# Tuning a minibinder against a Fluviicola DUF4252 protein

A methionine, flexible and hydrophobic, sits on a helix near the end of our target, a DUF4252 domain-containing protein from Fluviicola. That helix and the protein's tail form the site for a 64-residue minibinder.

Target sequence: MKILIFVLIAFSSLTAYSQLDRKSIYNALASESKETVQKQLDELQKLKESSEVKAFKGALTMKAAQFEKTAKDKLALFNSGKKVLETEIKSNDENVEYRFLRLLIQENAPKQLKYDGNITEDAASIMIGYGKLKESTKTALETYAKKSASLKELF

Starting binder: MEEKSLQELARIALEKYHRLRKDKSPEARRKARRISRRLVAIARSGANEESRRKMLAIIEELRQ

Backbone model:
């Protein structure tokens, strides 16, 4: 019994080595640095593919679109990231963190892209599901809420 | 009859709350601060049996 408990704890610790660095990812999402955003996309590429890895890649790809030189390349990159994030949201519609990722992009995307149709829906999901978020995500949320039109005064 | 989910009630409450925040009168500003504190309390407590009742009360207060 005691030996079995130790083995389970050790096994769980080994699986944790593959986790996302949420703090760095959210710092990149708040950054205006092409290098910072690209570094986190490169780090995500090294990880085992999962819904979370895809959702973060989608969000960072949409963030990175601003660094492209032509309108055509900006739009292509933005649509690529949008497709990925929207797919993960559709397949995981209860996931509160993915709604936070979409809110971040929607509130900061150029108005011409018309990517703003789910702001209130996503803000509501975040409000109701705040307790389900990991601590690093709660920290990022509370920092962002200070400047967020939909979340200001709510966190 | 119609039972809206907590998610849908929260969306309705936020729409009404954001509309209230556009009114700069002292009365509206006081009401908005009171409503925001209640919304924060719901968010911080996590979704529970009381959350739906509290959200409905907020929506009712914001009707007028």
């Amino acid at each position: 019994m005691k030996i079995l408990i130790f083995v389970l704890i050790a096994f769980s610790s080994l699986t944790a080595y593959s986790q996302l660095d949420r703090k760095s990812i959210y710092n990149a999402l708040a950054s205006e640095s092409k290098e910072t955003v690209q570094k986190q996309l490169d780090e995500l590429q090294k990880l085992k593919e999962s819904s979370e890895v895809k959702a973060f890649k989608g969000a960072l790809t949409m963030k990175a679109a601003q660094f492209e030189k032509t309108a055509k390349d900006k739009l292509a990159l933005f649509n690529s990231g949008k497709k990925v994030l929207e797919t993960e949201i559709k397949s995981n519609d209860e996931n509160v963190e993915y709604r936070f990722l979409r809110l971040l992009i929607q509130e900061n995307a150029p108005k011409q892209l018309k990517y703003d149709g789910n702001i209130t829906e996503d803000a509501a999901s975040i409000m109701i599901g705040y307790g389900k978020l990991k601590e690093s995500t709660k920290t990022a949320l509370e920092t962002y809420a200070k400047k967020s039109a939909s979340l200001k005064e709510l966190f | 009859m119609e039972e809206k989910s907590l998610q849908e009630l929260a969306r309705i409450a936020l729409e009404k709350y954001h509309r209230l925040r556009k009114d700069k009168s002292p009365e509206a500003r006081r009401k908005a601060r009171r409503i925001s504190r209640r919304l924060v309390a719901i968010a911080r407590s996590g979704a529970n049996e009381e959350s739906r009742r509290k959200m409905l009360a907020i929506i009712e207060e914001l009707r007028q």

The methionine is target M127. The binder's first helix runs along the target from T120 to I128, while its second meets M127, Y130 and the tail residues E153, L154 and F155. All structures and outcomes here are computed predictions, with no binding measurements behind them.

Each step makes three substitutions in the template, the best binder so far, and they carry forward only if the variant ranks better.

Step 1. The binder takes R11->E and Y17->F in its first helix and A43->R in its second. R11 rests against target T120 and E121, Y17 against L154, and A43 against M127 and F155. The variant ranks far worse. E11 faces the like-charged target E121, R43 reaches Y130, and binder H18 and R44 lose their polar bonds. Fitting a long, charged arginine onto a hydrophobic patch may disturb the wider interface.

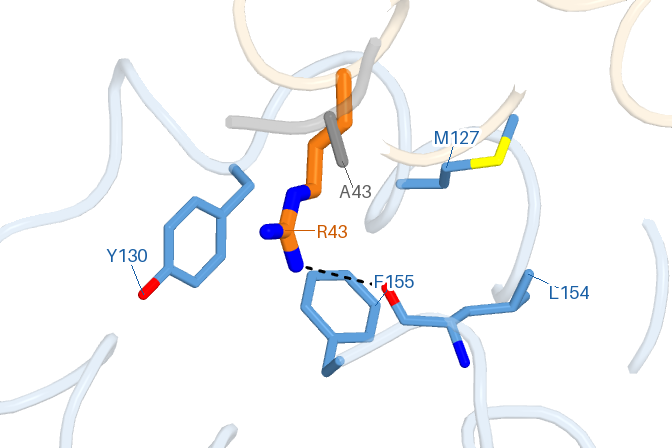
A43->R beside target M127, Y130, L154 and F155, with the old side chain gray, the new one orange and target residues blue. In every panel, a dashed line is a polar contact in that particular model; the text counts only contacts that most of the models share.

Step 2. E3->D alters a loop residue with no stable contact, while V40->K and A43->Q replace second-helix residues touching target L154 and the M127/F155 pair, respectively. The predicted effect is positive, and this becomes the template. K40 lies along target L154 and F155. Q43 adds Y130 and a hydrogen bond to the L154 backbone, although binder R44 loses its hydrogen bond to Y130. The longer side chains may help by covering more of the tail.

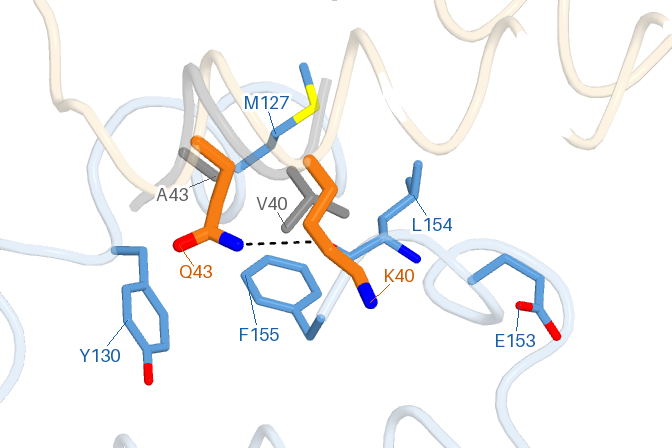
A43->Q and V40->K with target M127, Y130, E153, L154 and F155.

Step 3. L39->F enlarges a residue lying on target M127 and L154, Q43->A removes the glutamine bonded to L154, and A47->P changes a loop residue grazing I128. The result ranks better and takes over as the template. F39 keeps both partners, A43 holds M127 and F155, and P47 settles against I128. Binder L14 now reaches target L154, and K40 forms a salt bridge with E153. Closer hydrophobic packing and the charge pair plausibly share the credit.

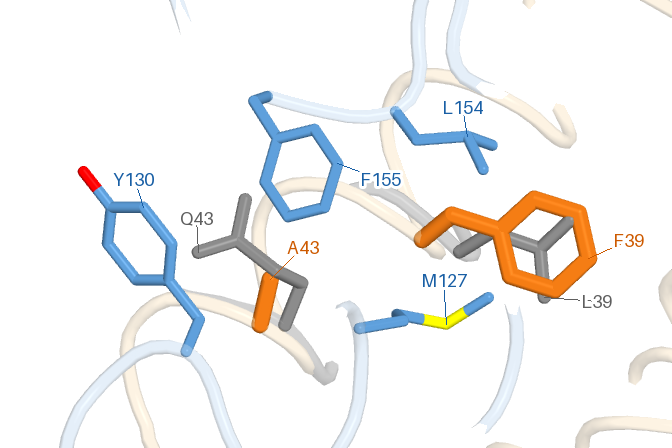
Q43->A and L39->F with target M127, Y130, L154 and F155.

Step 4. The first helix receives Q7->R, L14->F and E15->R. Q7 touches target S125, E15 touches T120, and L14 nestles among A123, A124, M127 and L154. A large predicted loss follows. R7 forms salt bridges with target D93 and E94 but approaches the positive R99. F14 keeps leucine's partners, yet binder A10, R11 and K40 lose contacts, suggesting that the ring or the arginine shifts the binder.

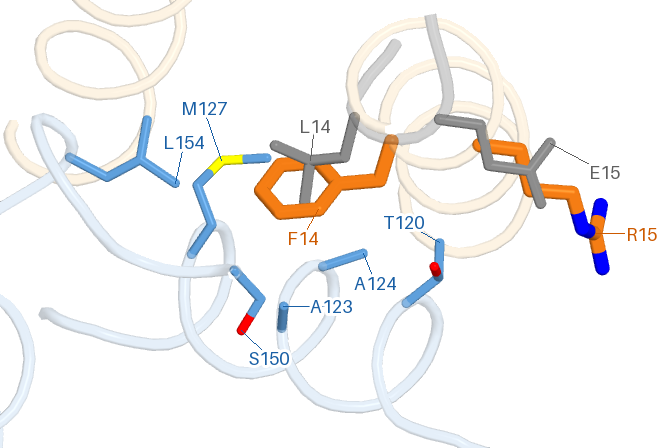
L14->F and E15->R near target T120, A123, A124, M127 and L154.

Step 5. L6->V, A10->D and Y17->W also fall in the first helix. L6 meets target I128, A10 meets A124 and I128, and Y17 brushes the tail. The variant is far inferior by the score and cannot be placed reliably on the target. Burying aspartate's charge against nonpolar side chains is one likely cost.

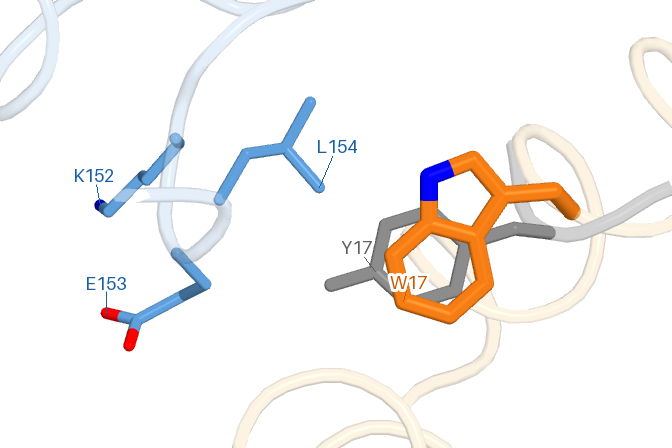
Y17->W, overlaid on the template's pose, near target K152, E153 and L154.

Step 6. R11->E and E15->D change two neighbors of target T120, the first also touching E121, while R29->K changes a second-helix residue without a stable partner. The ranking is essentially unchanged, so the template stays. E11 keeps both contacts, and D15 only skims T120. Position 11 seems to tolerate either charge, which makes it a less likely cause of the loss in step 1.

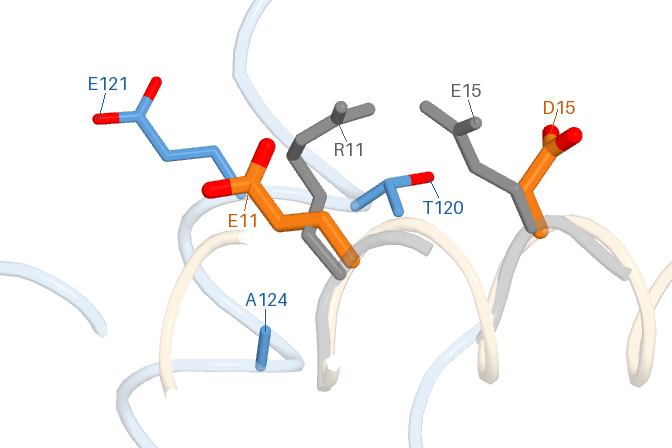
R11->E and E15->D beside target T120, E121 and A124.

Step 7. K16->E, D23->N and R33->K fall in the first helix, a loop and the second helix, at positions with no lasting target contact. The predicted effect is about neutral, and the template is kept. The replacements find no partners either, which probably explains the indifference.

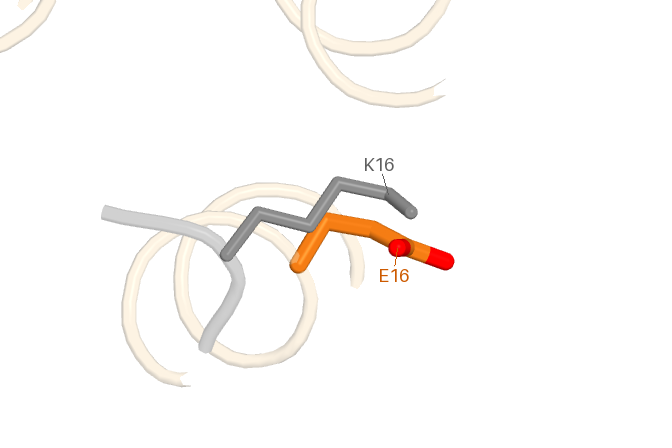
K16->E, with no target residue close enough to draw.

Step 8. A10->I enlarges the residue facing target A124 and I128, S36->T changes a second-helix neighbor of E153, and K40->G removes the lysine paired with E153. This design ranks far worse, and its position on the target is uncertain. Isoleucine may crowd a close approach between helices, while glycine gives up the salt bridge and tends to destabilize helices.

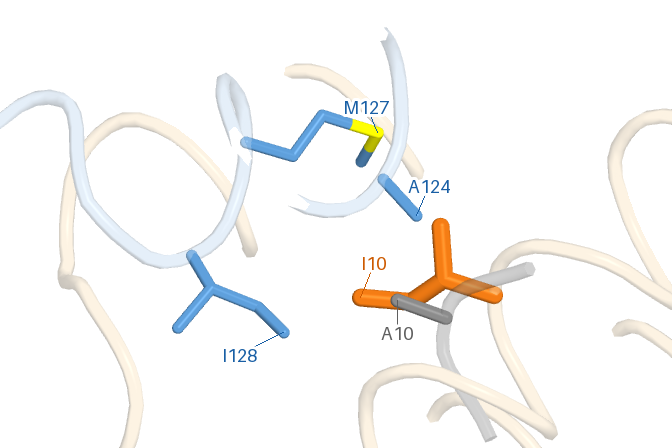
A10->I beside target A124, M127 and I128.

Step 9. Q7->Y replaces the contact with target S125, F39->Y the ring on M127 and L154, and K40->W the lysine lying along E153 to F155. The variant is predicted to bind far more weakly, with no dependable placement. Tyrosine may push a hydroxyl into nonpolar surroundings at 39, and tryptophan cannot supply lysine's charge.

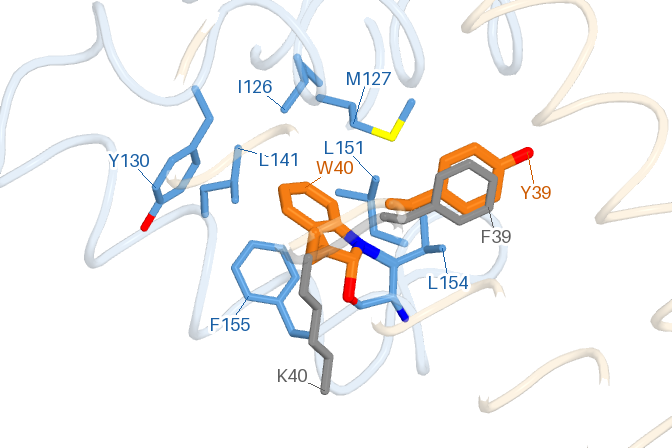
K40->W and F39->Y among target residues including M127, Y130, L154 and F155.

Step 10. A10->I, opposite target A124 and I128, is now joined by E15->S and S36->R, at positions touching T120 and E153, respectively. The predicted effect is strongly negative, and no convincing complex emerges. The isoleucine shared with step 8 strengthens the suspicion that position 10 has little room, though it is never tested alone.

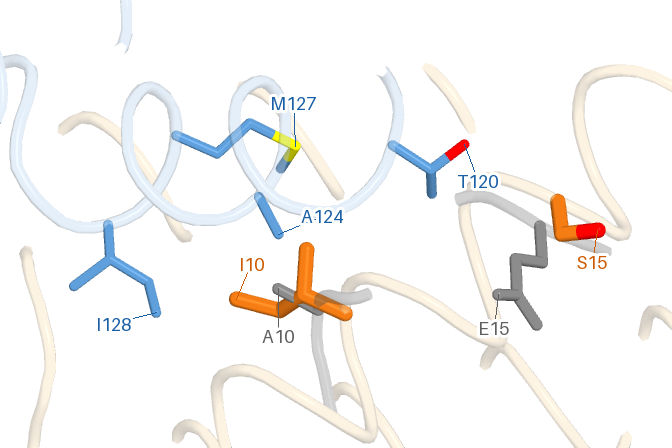
A10->I and E15->S with target T120, A124, M127 and I128.

Step 11. Q7->R comes with R21->P and A43->Y. Q7 touches target S125, R21 sits near the like-charged K152, and A43 meets M127 and F155. The outcome is a large predicted loss. R7 bonds to target D93 and E94, again near R99, and Y43 adds Y130 and L154. However, binder K40 loses its salt bridge and P47 leaves I128. Tyrosine's bulk may displace them, and proline may distort the first helix.

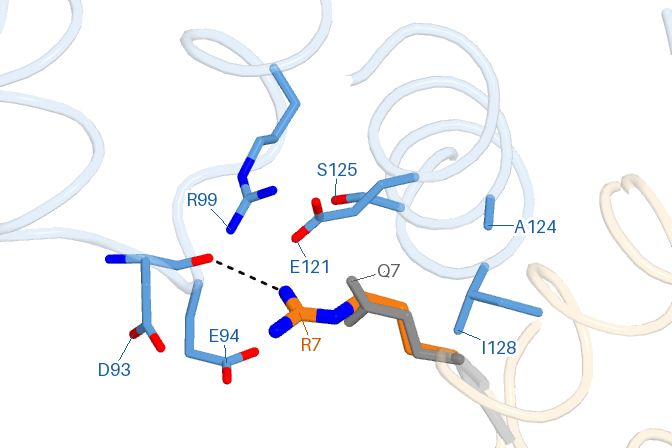
Q7->R among target residues including D93, E94, R99 and S125.

Step 12. Y17->Q, R21->K and I42->E alter the fringe of the interface: Y17 brushes target K152 to L154, R21 lies near K152, and I42 grazes I128 from the second helix. The variant ranks far below the template and has no trustworthy bound arrangement. Such light contacts do not explain this, but Y17 and I42 may support the binder's own fold.

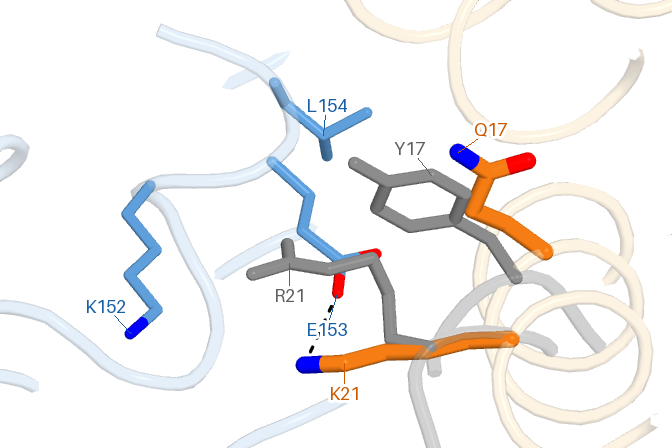
R21->K and Y17->Q near target K152, E153 and L154.

Step 13. Q7->R and L14->F, at the contacts with target S125 and the patch around M127, are combined with R44->H, where the template has no stable partner. By the score, this is far inferior. H44 gains target Y130, and R7 pairs with D93 close to R99. Binder A10, R11 and K40 lose the same contacts as in step 4, pointing to one or both shared substitutions.

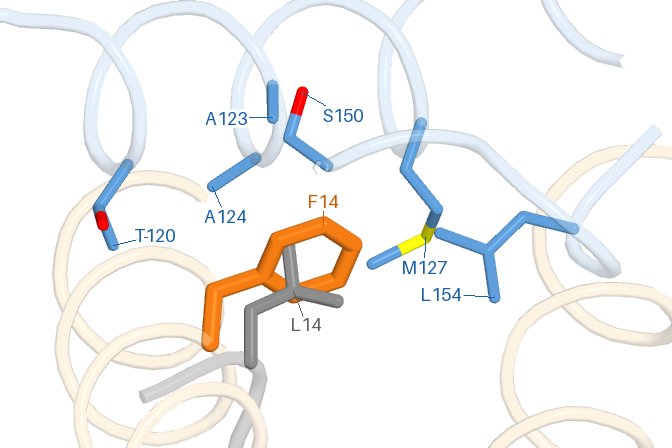
L14->F with target T120, A123, A124, M127, S150 and L154.

Step 14. Q7->E changes the neighbor of target S125, while L14->Q and F39->P replace residues that both lie on M127 and L154. Predicted binding is much weaker, and the binder's placement is unresolved. The likely trouble is lost hydrophobic cover on both helices, compounded by a proline interrupting helical hydrogen bonds.

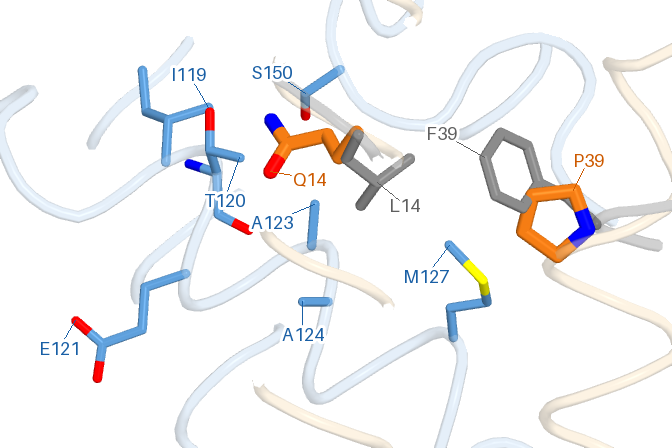
L14->Q and F39->P, overlaid on the template's pose, near target A123, A124, M127 and S150.

Step 15. L6->V shortens a residue resting on target I128, R44->F replaces one without a stable contact, and G46->L enlarges a loop residue skimming I128. The design ranks much worse, leaving no reliable interface to inspect. Valine, also present in step 5, may fall short of I128, and the loop may need glycine's backbone freedom.

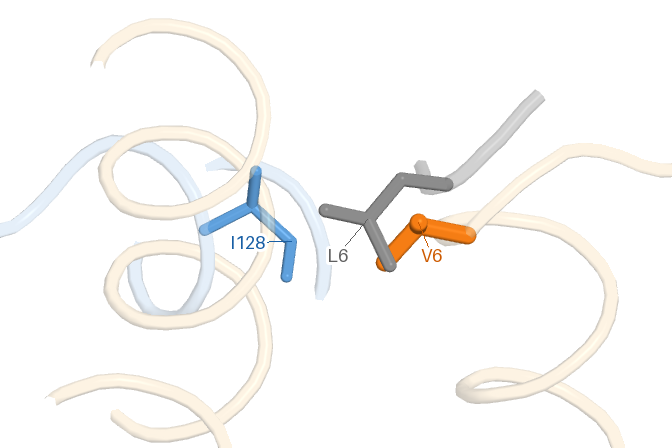
L6->V, overlaid on the template's pose, beside target I128.

Step 16. E15->D, F39->P and G46->H change the contact with target T120, the ring on M127 and L154, and the loop glycine near I128. The predicted loss is large, with no clear way to dock. Since D15 is tolerated in step 6, the helical proline and the lost glycine are the stronger suspects.

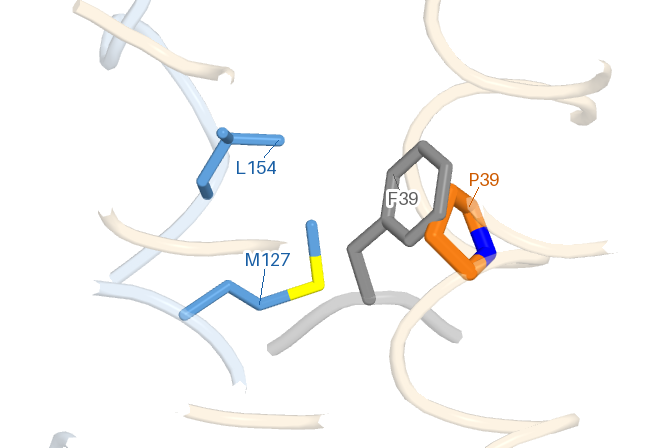
F39->P, overlaid on the template's pose, with target M127 and L154.

Step 17. A10->G trims the residue on target A124 and I128, L14->F enlarges the leucine by M127, and H18->R replaces the histidine hydrogen-bonded to the S150 backbone. The predicted effect is sharply negative. G10 hardly reaches its partners, F14 keeps leucine's, R18 bonds to target T120 instead, and binder K40 loses E153. Weaker anchoring on both the target's helix and its tail is a plausible cause.

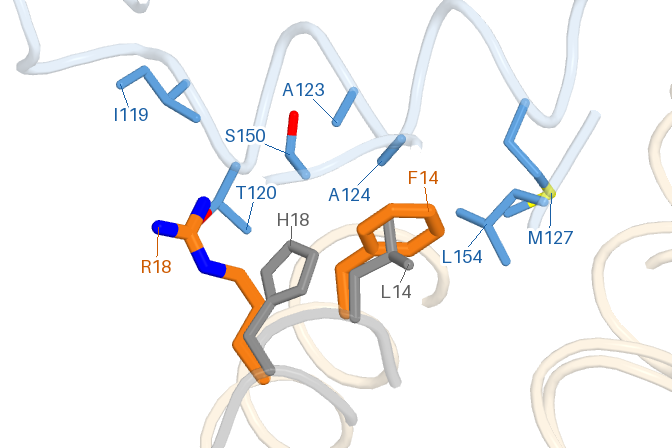
L14->F and H18->R near target T120, A124, M127, S150 and L154.

The best design comes from step 3. It carries E3->D, L39->F, V40->K and A47->P, ranks far better than the start, and has a confidently predicted interface.

Final binder: MEDKSLQELARIALEKYHRLRKDKSPEARRKARRISRRFKAIARSGPNEESRRKMLAIIEELRQ

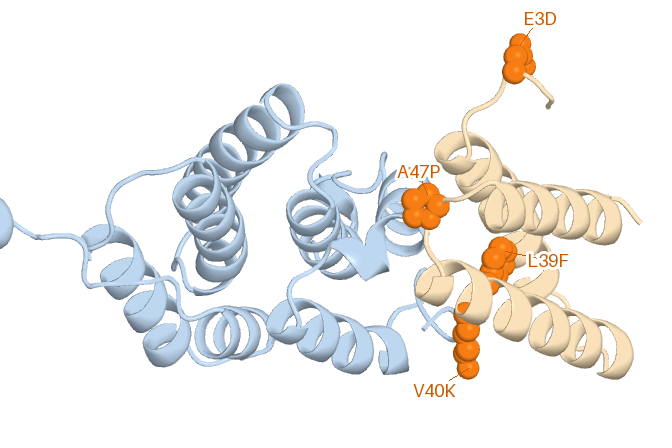
The final complex, with the target pale blue, the binder pale orange and side chains that differ from the start as orange spheres.

The predictions favor hydrophobic cover for target M127 and L154, supplied by leucine at binder position 14 and phenylalanine at 39, with L6, A10 and P47 gathered around target I128. Two polar anchors hold the tail: binder H18 on the S150 backbone, and binder K40 paired with E153. Alanine appears to be the preferred size at 10, and position 43 accepts alanine or glutamine. Positions 11 and 15 allow some variation, as do the noncontacting 16, 23, 29 and 33.

Because substitutions come in groups, each warning is an inference. The predictions disfavor phenylalanine or glutamine at 14, arginine at 7, arginine or tyrosine at 43, proline within the helices, and replacing L6, A10, K40 or even the lightly engaged Y17 and G46. They favor new contacts that leave the close fit around target M127, I128 and the tail intact.